# Substitutions in a nanobody against a bromodomain-containing protein

The target is a bromodomain-containing protein from Tritrichomonadida, possibly one domain of it: MLSEFDKTWCQKLLTELNKMPITMPFRQPVDPIRDSAPNYLEVIKTPMDLSTMKKKLLGDEYQTVESFIDDIKLICDNAKLFNGPNSMYALICDDIMNEVQKQYCEKAESADQEWFRSLNRAIAELQEHMRSAPADVSLSFKDAPMPDLSKLSEDQIIQIESELGGGTIDTLEKKWMFLNESVRKKIMEISQ

The starting nanobody, numbered sequentially along its chain: QVQLVESGGGLVQPGGSLRLSCAASGFIIRDSFMSWVRQAPGEGFEWVSSILGDYRITDGDSAKGRFTTSRDDAKNTLYLQMSNLQPEDTGVYYCATVRLYPGRFTFDSWGQGTQVTVSS

This is the structural model for those sequences.
Amino acid sequence: MLSEFDKTWCQKLLTELNKMPITMPFRQPVDPIRDSAPNYLEVIKTPMDLSTMKKKLLGDEYQTVESFIDDIKLICDNAKLFNGPNSMYALICDDIMNEVQKQYCEKAESADQEWFRSLNRAIAELQEHMRSAPADVSLSFKDAPMPDLSKLSEDQIIQIESELGGGTIDTLEKKWMFLNESVRKKIMEISQ
Amino acid sequence: QVQLVESGGGLVQPGGSLRLSCAASGFIIRDSFMSWVRQAPGEGFEWVSSILGDYRITDGDSAKGRFTTSRDDAKNTLYLQMSNLQPEDTGVYYCATVRLYPGRFTFDSWGQGTQVTVSS
């Protein structure tokens, strides 16, 4: 039921959770005797832990990513119910759920989409690094922002594409920092 | 032998500040899950904050961003910086070690506590 991409994403998240120091109490099932919690199974009707989730994931027992995340929430809800809503465990669980929600919101829907998102992030980091270069190193990079392309007329687009020498306007953002200074200046003038 | 000694409590007016110290001996506090716990007169124990390595958590409802926990590893000492103190913060403040079990925790070693009194 989970795609290979989604199953891999879940495995990565579970591995990351197991590395967090604050998840140590949730990595194994509660044993009421060993853990001095004799009424645990009377209070908690559906126990869950990270090791059980790993077995379920490897056994293809999750039909959706959301059902996998629901088991993480179940671990946290059980800890809050047993220890109280103002306990240290409740706050630890809030931090865990915030990280899980962050990663889920950042999750791509496919490997292709994830690749494009990663590429765009790397491009943005490169551009920021270039903007912070010392004055001696990148005089032309720091002071030549690309013009706003969203307001261009069709005639302006045609003129800009002629300056790109066979390139198209949609490639301009990727090419901008590598253009000759005179070409950038012409494009800026066309874009006014 | 494990020993925890709190200090720095006292009488303070509402809005005032205090810094509590907890000197530890017999173990390395950076390697332990350490907590501040308080007890108001006639009440049960209330967890305030914890620290493990570089990870910190503070009870946001009780402290409302007024308390900061820190540690000096060279002195093997835990600190609680309290600001904008209110009468409801009155109580005995303890430092304690925490043992984490799956599904629950315990406070294993305790200091004798230091009194904090906030009076109007």

All structures and changes in binding described here come from computational prediction, not from measurement.

1. Here Y55K+L100F is examined. The binder's Y55, in CDR2, rests on target I22 and hydrogen-bonds to target D95, while its L100, in CDR3, lies against target P25 and Y89. Predicted binding is diminished, and the starting sequence remains the working design. The variant cannot be placed reliably on the target, so its contacts are unknown. Lysine may cover I22 poorly, or phenylalanine may be too bulky.

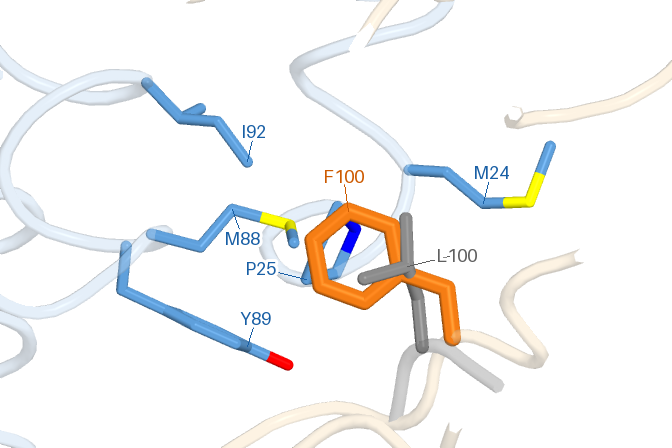
L100F near target P25, Y89 and I92, with the old side chain gray, the new one orange and target residues blue. Here and below, any dashes link polar atoms that lie close in one sampled model; the discussion ignores those that don't recur across predictions.

2. In F33L+V98G+L100F, the binder's F33 (CDR1) starts against target M88, V98 (CDR3) grazes that same methionine, and L100 meets target P25 and Y89. Carrying these substitutions, the nanobody is predicted to bind more weakly than the working design. No dependable complex emerges. Shrinking two side chains around M88 could remove nonpolar cover, though L100F may also contribute.

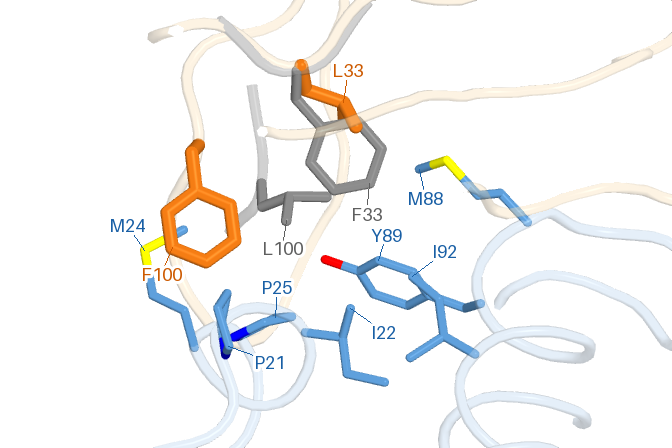
L100F and F33L, overlaid on the earlier design's pose, near target M24, P25, M88 and Y89.

3. Y55L alone replaces the binder tyrosine that touches target I22 and hydrogen-bonds to target D95. If we introduce it, we see looser predicted binding. The variant's position on the target is uncertain. Leucine has no hydroxyl to offer D95, and with the rest of the binder as it stands, that bond may matter.

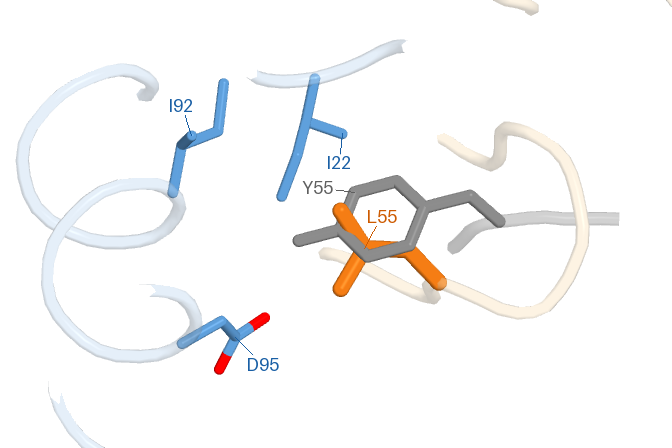
Y55L with target I22, I92 and D95.

4. Here D59Y is examined, at a binder CDR2 position that only brushes target N86 and L91. Modelled binding is diminished, and the variant finds no convincing placement. Such light contacts do not explain the loss, although the aspartate's charge or small size might suit its surroundings.

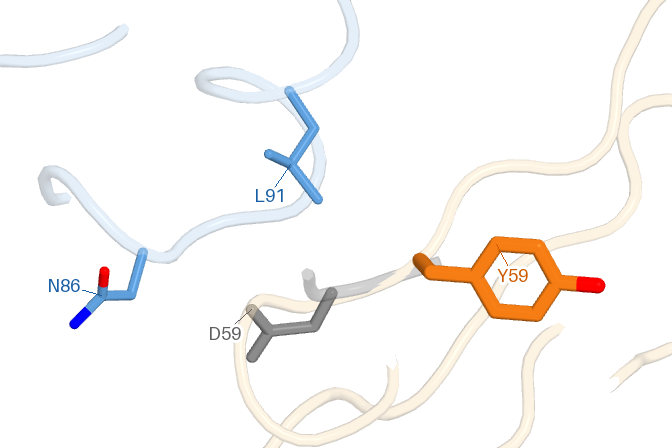
D59Y, overlaid on the earlier design's pose, near target N86 and L91.

5. L52M+F105I alters the binder's L52 (CDR2), which sits on target P21, and F105 (CDR3), which lies against target M88 and Y89. The resulting nanobody is expected to be a weaker binder than the working design. Its binding arrangement is unresolved. Flexible methionine or β-branched isoleucine may fit these nonpolar patches less well, but we cannot separate their effects.

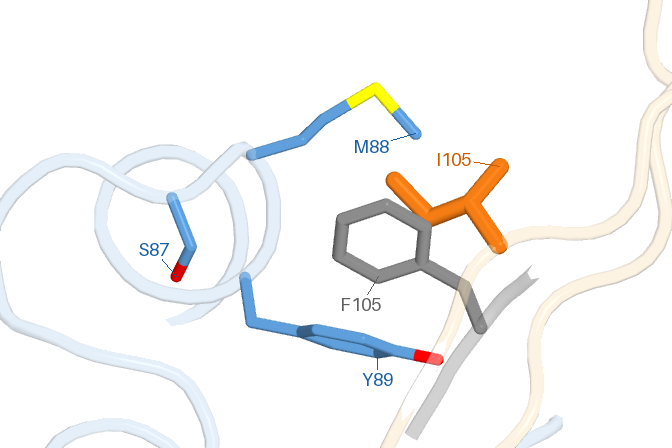
F105I with target S87, M88 and Y89.

6. Y101N+F107Y changes two CDR3 residues. The binder's Y101 hydrogen-bonds through its backbone to target Y89, and F107 makes no consistent target contact. With both introduced, we see far tighter predicted binding, and this becomes the working design. N101 keeps the backbone bond, Y107 grazes target M88, and binder D61 gains a hydrogen bond to target N86. The pair may settle CDR3 into a better shape, but neither substitution can take the credit alone.

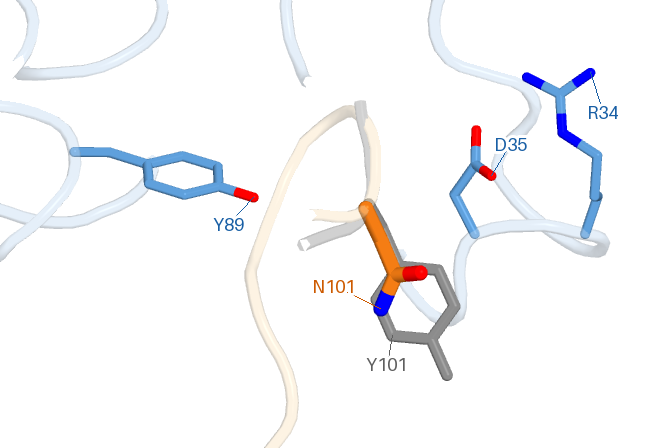
Y101N with target R34, D35 and Y89.

7. Here Y55L is examined in the new working design, where the binder's Y55 touches target I22, I92 and D95 and hydrogen-bonds to the last. Computed binding is greatly diminished, with no trustworthy placement. In this setting too, the tyrosine's reach and hydroxyl seem to help hold CDR2 against the target's helices.

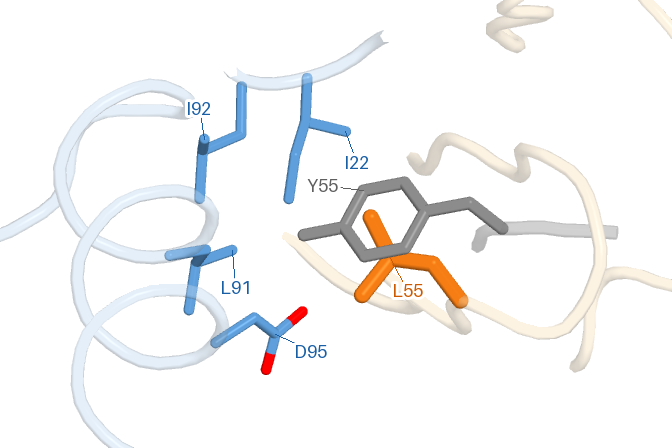
Y55L with target I22, L91, I92 and D95.

8. In S50D+D59V+L100F, the binder's S50 (CDR2) starts in faint contact with target M88, D59 skims target N86 and L91, and L100 meets target P25 and Y89. Carrying all three, the nanobody is predicted to be a much weaker binder, and its contacts cannot be read reliably. A charge beside nonpolar M88 could be costly. L100F has now appeared in three weaker variants, but always with other substitutions.

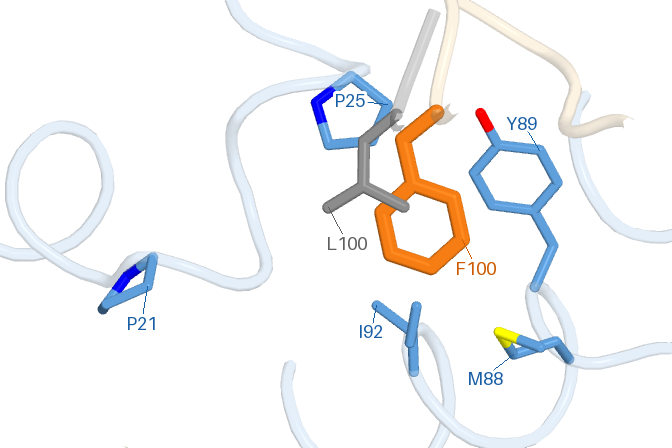
L100F with target P25, M88, Y89 and I92.

9. V98I adds one carbon to a binder side chain that now rests against target M88. If we introduce it, we see tighter predicted binding, and it joins the working design. I98 keeps the M88 contact. Binder F33 shifts from target M88 to M24, binder I57 gains target L91, and binder L100 loses target Y89. Isoleucine probably fills the space beside the methionine more fully while keeping valine's branched, nonpolar character.

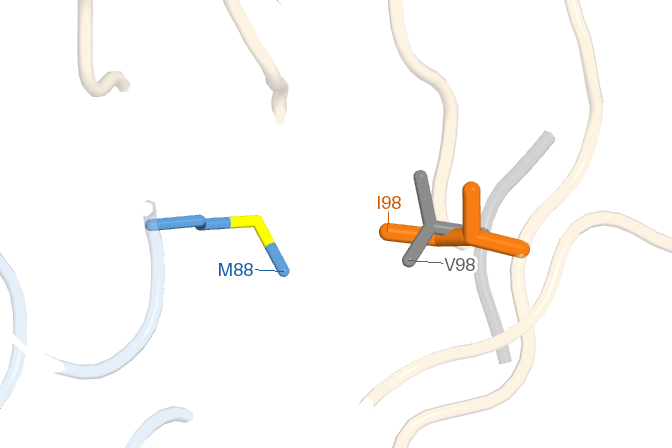
V98I with target M88.

10. Here S50Y+D59W+P102H is examined. The binder's S50 and D59 lie at the fringe of target M88 and of target N86 and L91, respectively, while P102 (CDR3) nestles against V30 and D35 in a target loop. Predicted binding is sharply diminished, and no credible complex forms. Two large aromatic rings may crowd the interface, and losing proline may loosen CDR3.

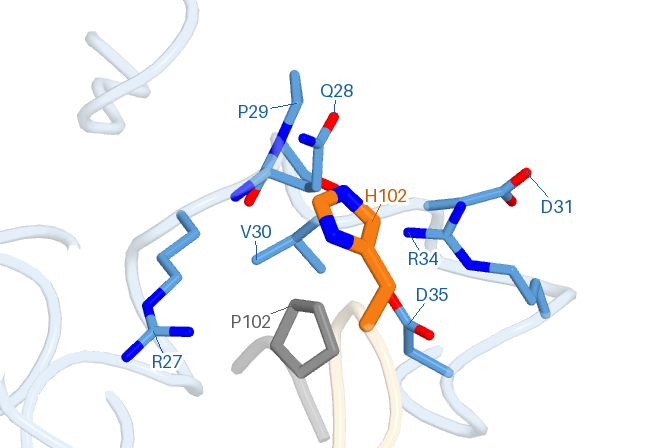
P102H, overlaid on the earlier design's pose, near target V30, R34 and D35.

11. N101Q lengthens by one methylene the binder residue whose backbone hydrogen-bonds to target Y89. Carrying it, the nanobody is expected to bind far more weakly than the working design. Q101 loses that bond and only brushes target P25. Binder F33 also leaves target M24, and binder D61 loses its bond to target N86. Both tyrosine and asparagine allowed the backbone bond, so length alone is an unlikely explanation; asparagine's short amide may support a loop shape that glutamine does not.

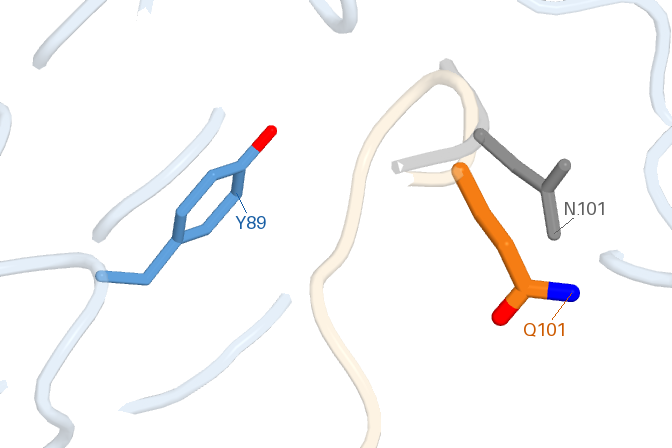
N101Q with target Y89.

12. T58E+I98G+R104Q alters the binder's T58 (CDR2), which grazes target L91, I98, which covers target M88, and R104 (CDR3), which touches target S36 and F82 and hydrogen-bonds to the S36 backbone. With these introduced, we see much looser predicted binding. The variant has no well-defined placement. Glycine strips away the side chain beside M88 and glutamine lacks arginine's reach and charge, so several causes are plausible.

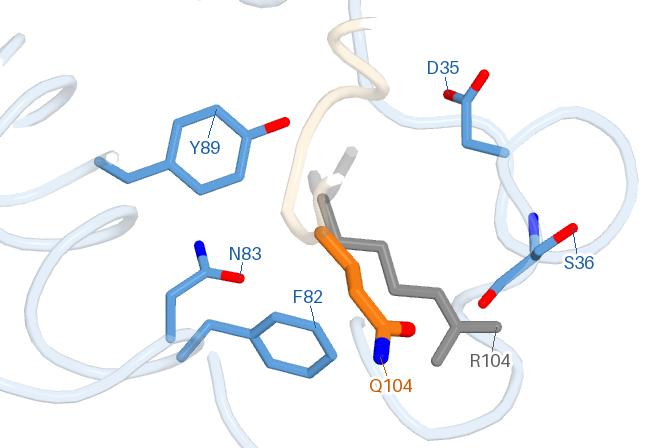
R104Q with target D35, S36, F82 and Y89.

13. Here Y55L+I57L is examined. The binder's Y55 contacts target I22 and hydrogen-bonds to target D95, while I57 (CDR2) leans on target L91 and I92. Modelled binding is greatly diminished, and the complex is too uncertain to interpret. Y55L alone sufficed for a loss in earlier designs, so we learn little about moving the branch point at position 57.

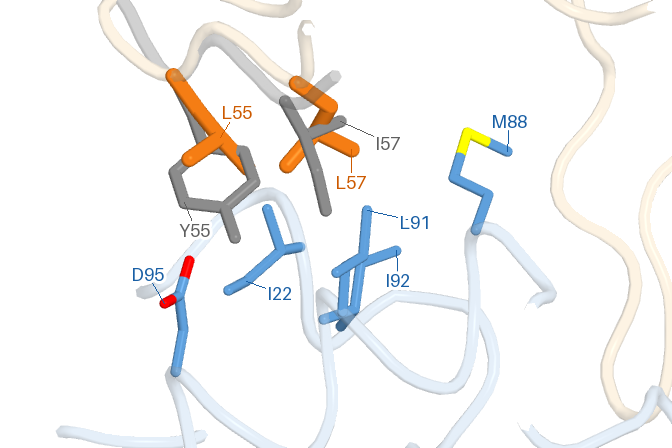
Y55L and I57L with target I22, L91, I92 and D95.

14. R104Y replaces the binder arginine that touches target S36 and F82 and bonds to the S36 backbone. Carrying it, the nanobody is predicted to be a far weaker binder. Y104 instead lies against target D35 and hydrogen-bonds to its backbone, while its own backbone bonds to target Y89. Binder G103 also gains a backbone-to-backbone bond with target P25. New hydrogen bonds need not mean improvement: arginine's flexible, positive side chain probably suits this loop, with its acidic D35, better than a neutral ring.

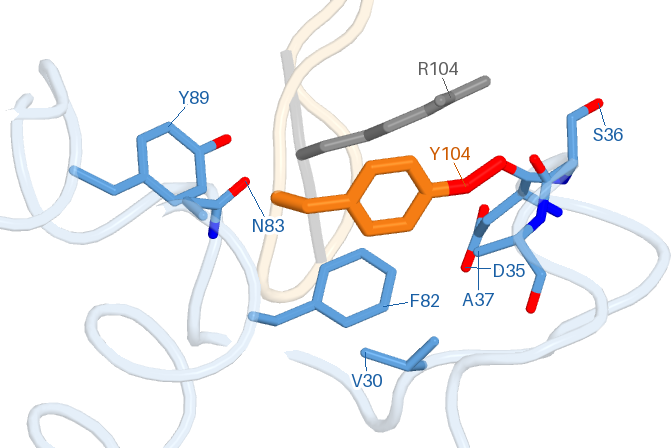
R104Y with target D35, S36, F82 and Y89.

15. In Y55L+G103V+F105P, the binder's Y55 starts against target I22 and bonded to D95. Binder G103 (CDR3) offers only a backbone bond to target N83, and F105 covers target M88 and Y89, with a backbone bond to Y89. If we introduce all three, we see tighter predicted binding, giving a new working design. V103 keeps the N83 bond and adds contacts with target V30, A37 and F82. P105 still meets M88 and Y89, without the bond. L55 touches target I22, I92 and D95, also without a hydrogen bond. Elsewhere, binder L52 gains target I22 and I92, binder F33 moves from target M24 to P21, and binder I57 and P102 lose target I92 and V30, respectively. Valine may fill an empty nonpolar pocket while proline stiffens CDR3, perhaps making the D95 bond dispensable, but no substitution's share is isolated.

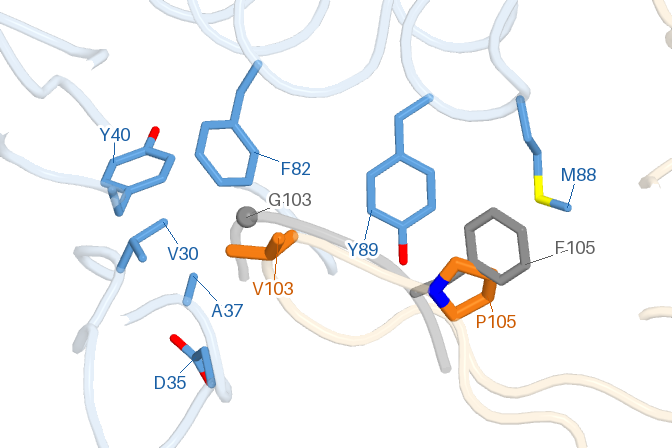
G103V and F105P with target V30, A37, F82, M88 and Y89.

16. Here D59L+L100P is examined. The binder's D59 just reaches target N86, and L100 sits among target I22, P25 and I92. Predicted binding is greatly diminished, with no reliable placement. Proline would shorten a well-surrounded side chain and constrain the backbone beside binder N101, though losing the aspartate may contribute too.

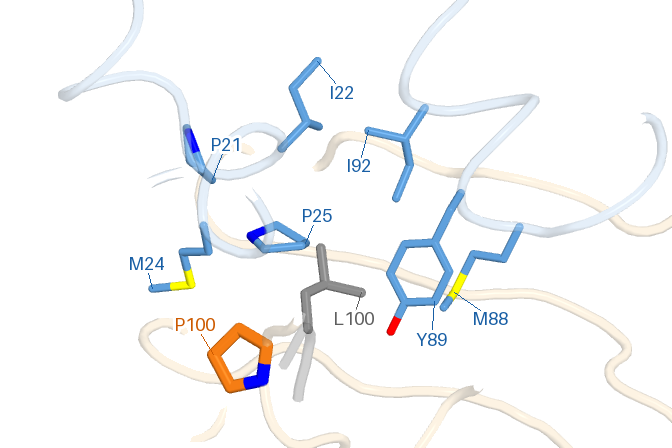
L100P with target I22, P25, Y89 and I92.

The best design overall is variant 15, which carries Y55L+V98I+Y101N+G103V+F105P+F107Y. It is predicted to bind far better than the start, through a confidently modelled interface.

Its sequence: QVQLVESGGGLVQPGGSLRLSCAASGFIIRDSFMSWVRQAPGEGFEWVSSILGDLRITDGDSAKGRFTTSRDDAKNTLYLQMSNLQPEDTGVYYCATIRLNPVRPTYDSWGQGTQVTVSS

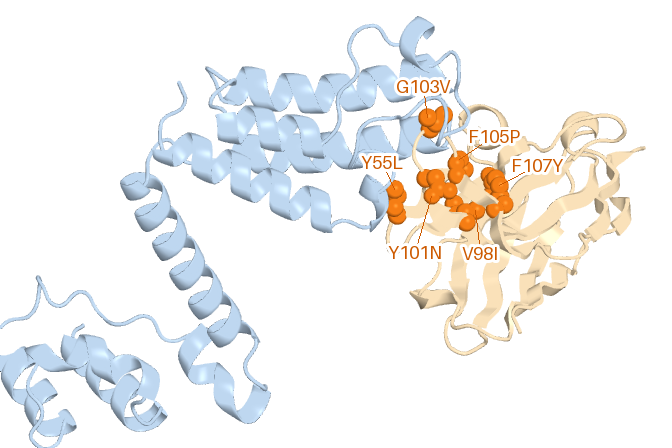
The whole final complex, with the target pale blue, the binder pale orange and side chains that differ from the start as orange spheres.

For this target, the predictions favor nonpolar cover of the helices. The binder's framework W47, together with I57, I98 and P105, covers target M88 and neighboring Y89 and L91, with isoleucine preferred to valine at 98. Binder F33, L52, L55 and L100 cover the patch formed by target P21, I22, P25 and I92.

They also favor a precisely shaped CDR3: asparagine over glutamine at binder position 101, and arginine over tyrosine at 104. Both residues bond through their backbones to target Y89, and the arginine also bonds to the backbone of target S36. Between them, P102 meets target D35, and V103 lies against target V30, A37 and F82 while its backbone bonds to target N83.

The predictions argue against replacing binder Y55 with leucine unless G103V+F105P comes with it. They also discourage replacing D59, despite its light contacts. Glycine at 98, phenylalanine or proline at 100, and charge or bulk at 50 warrant caution, though each was tried only alongside other substitutions.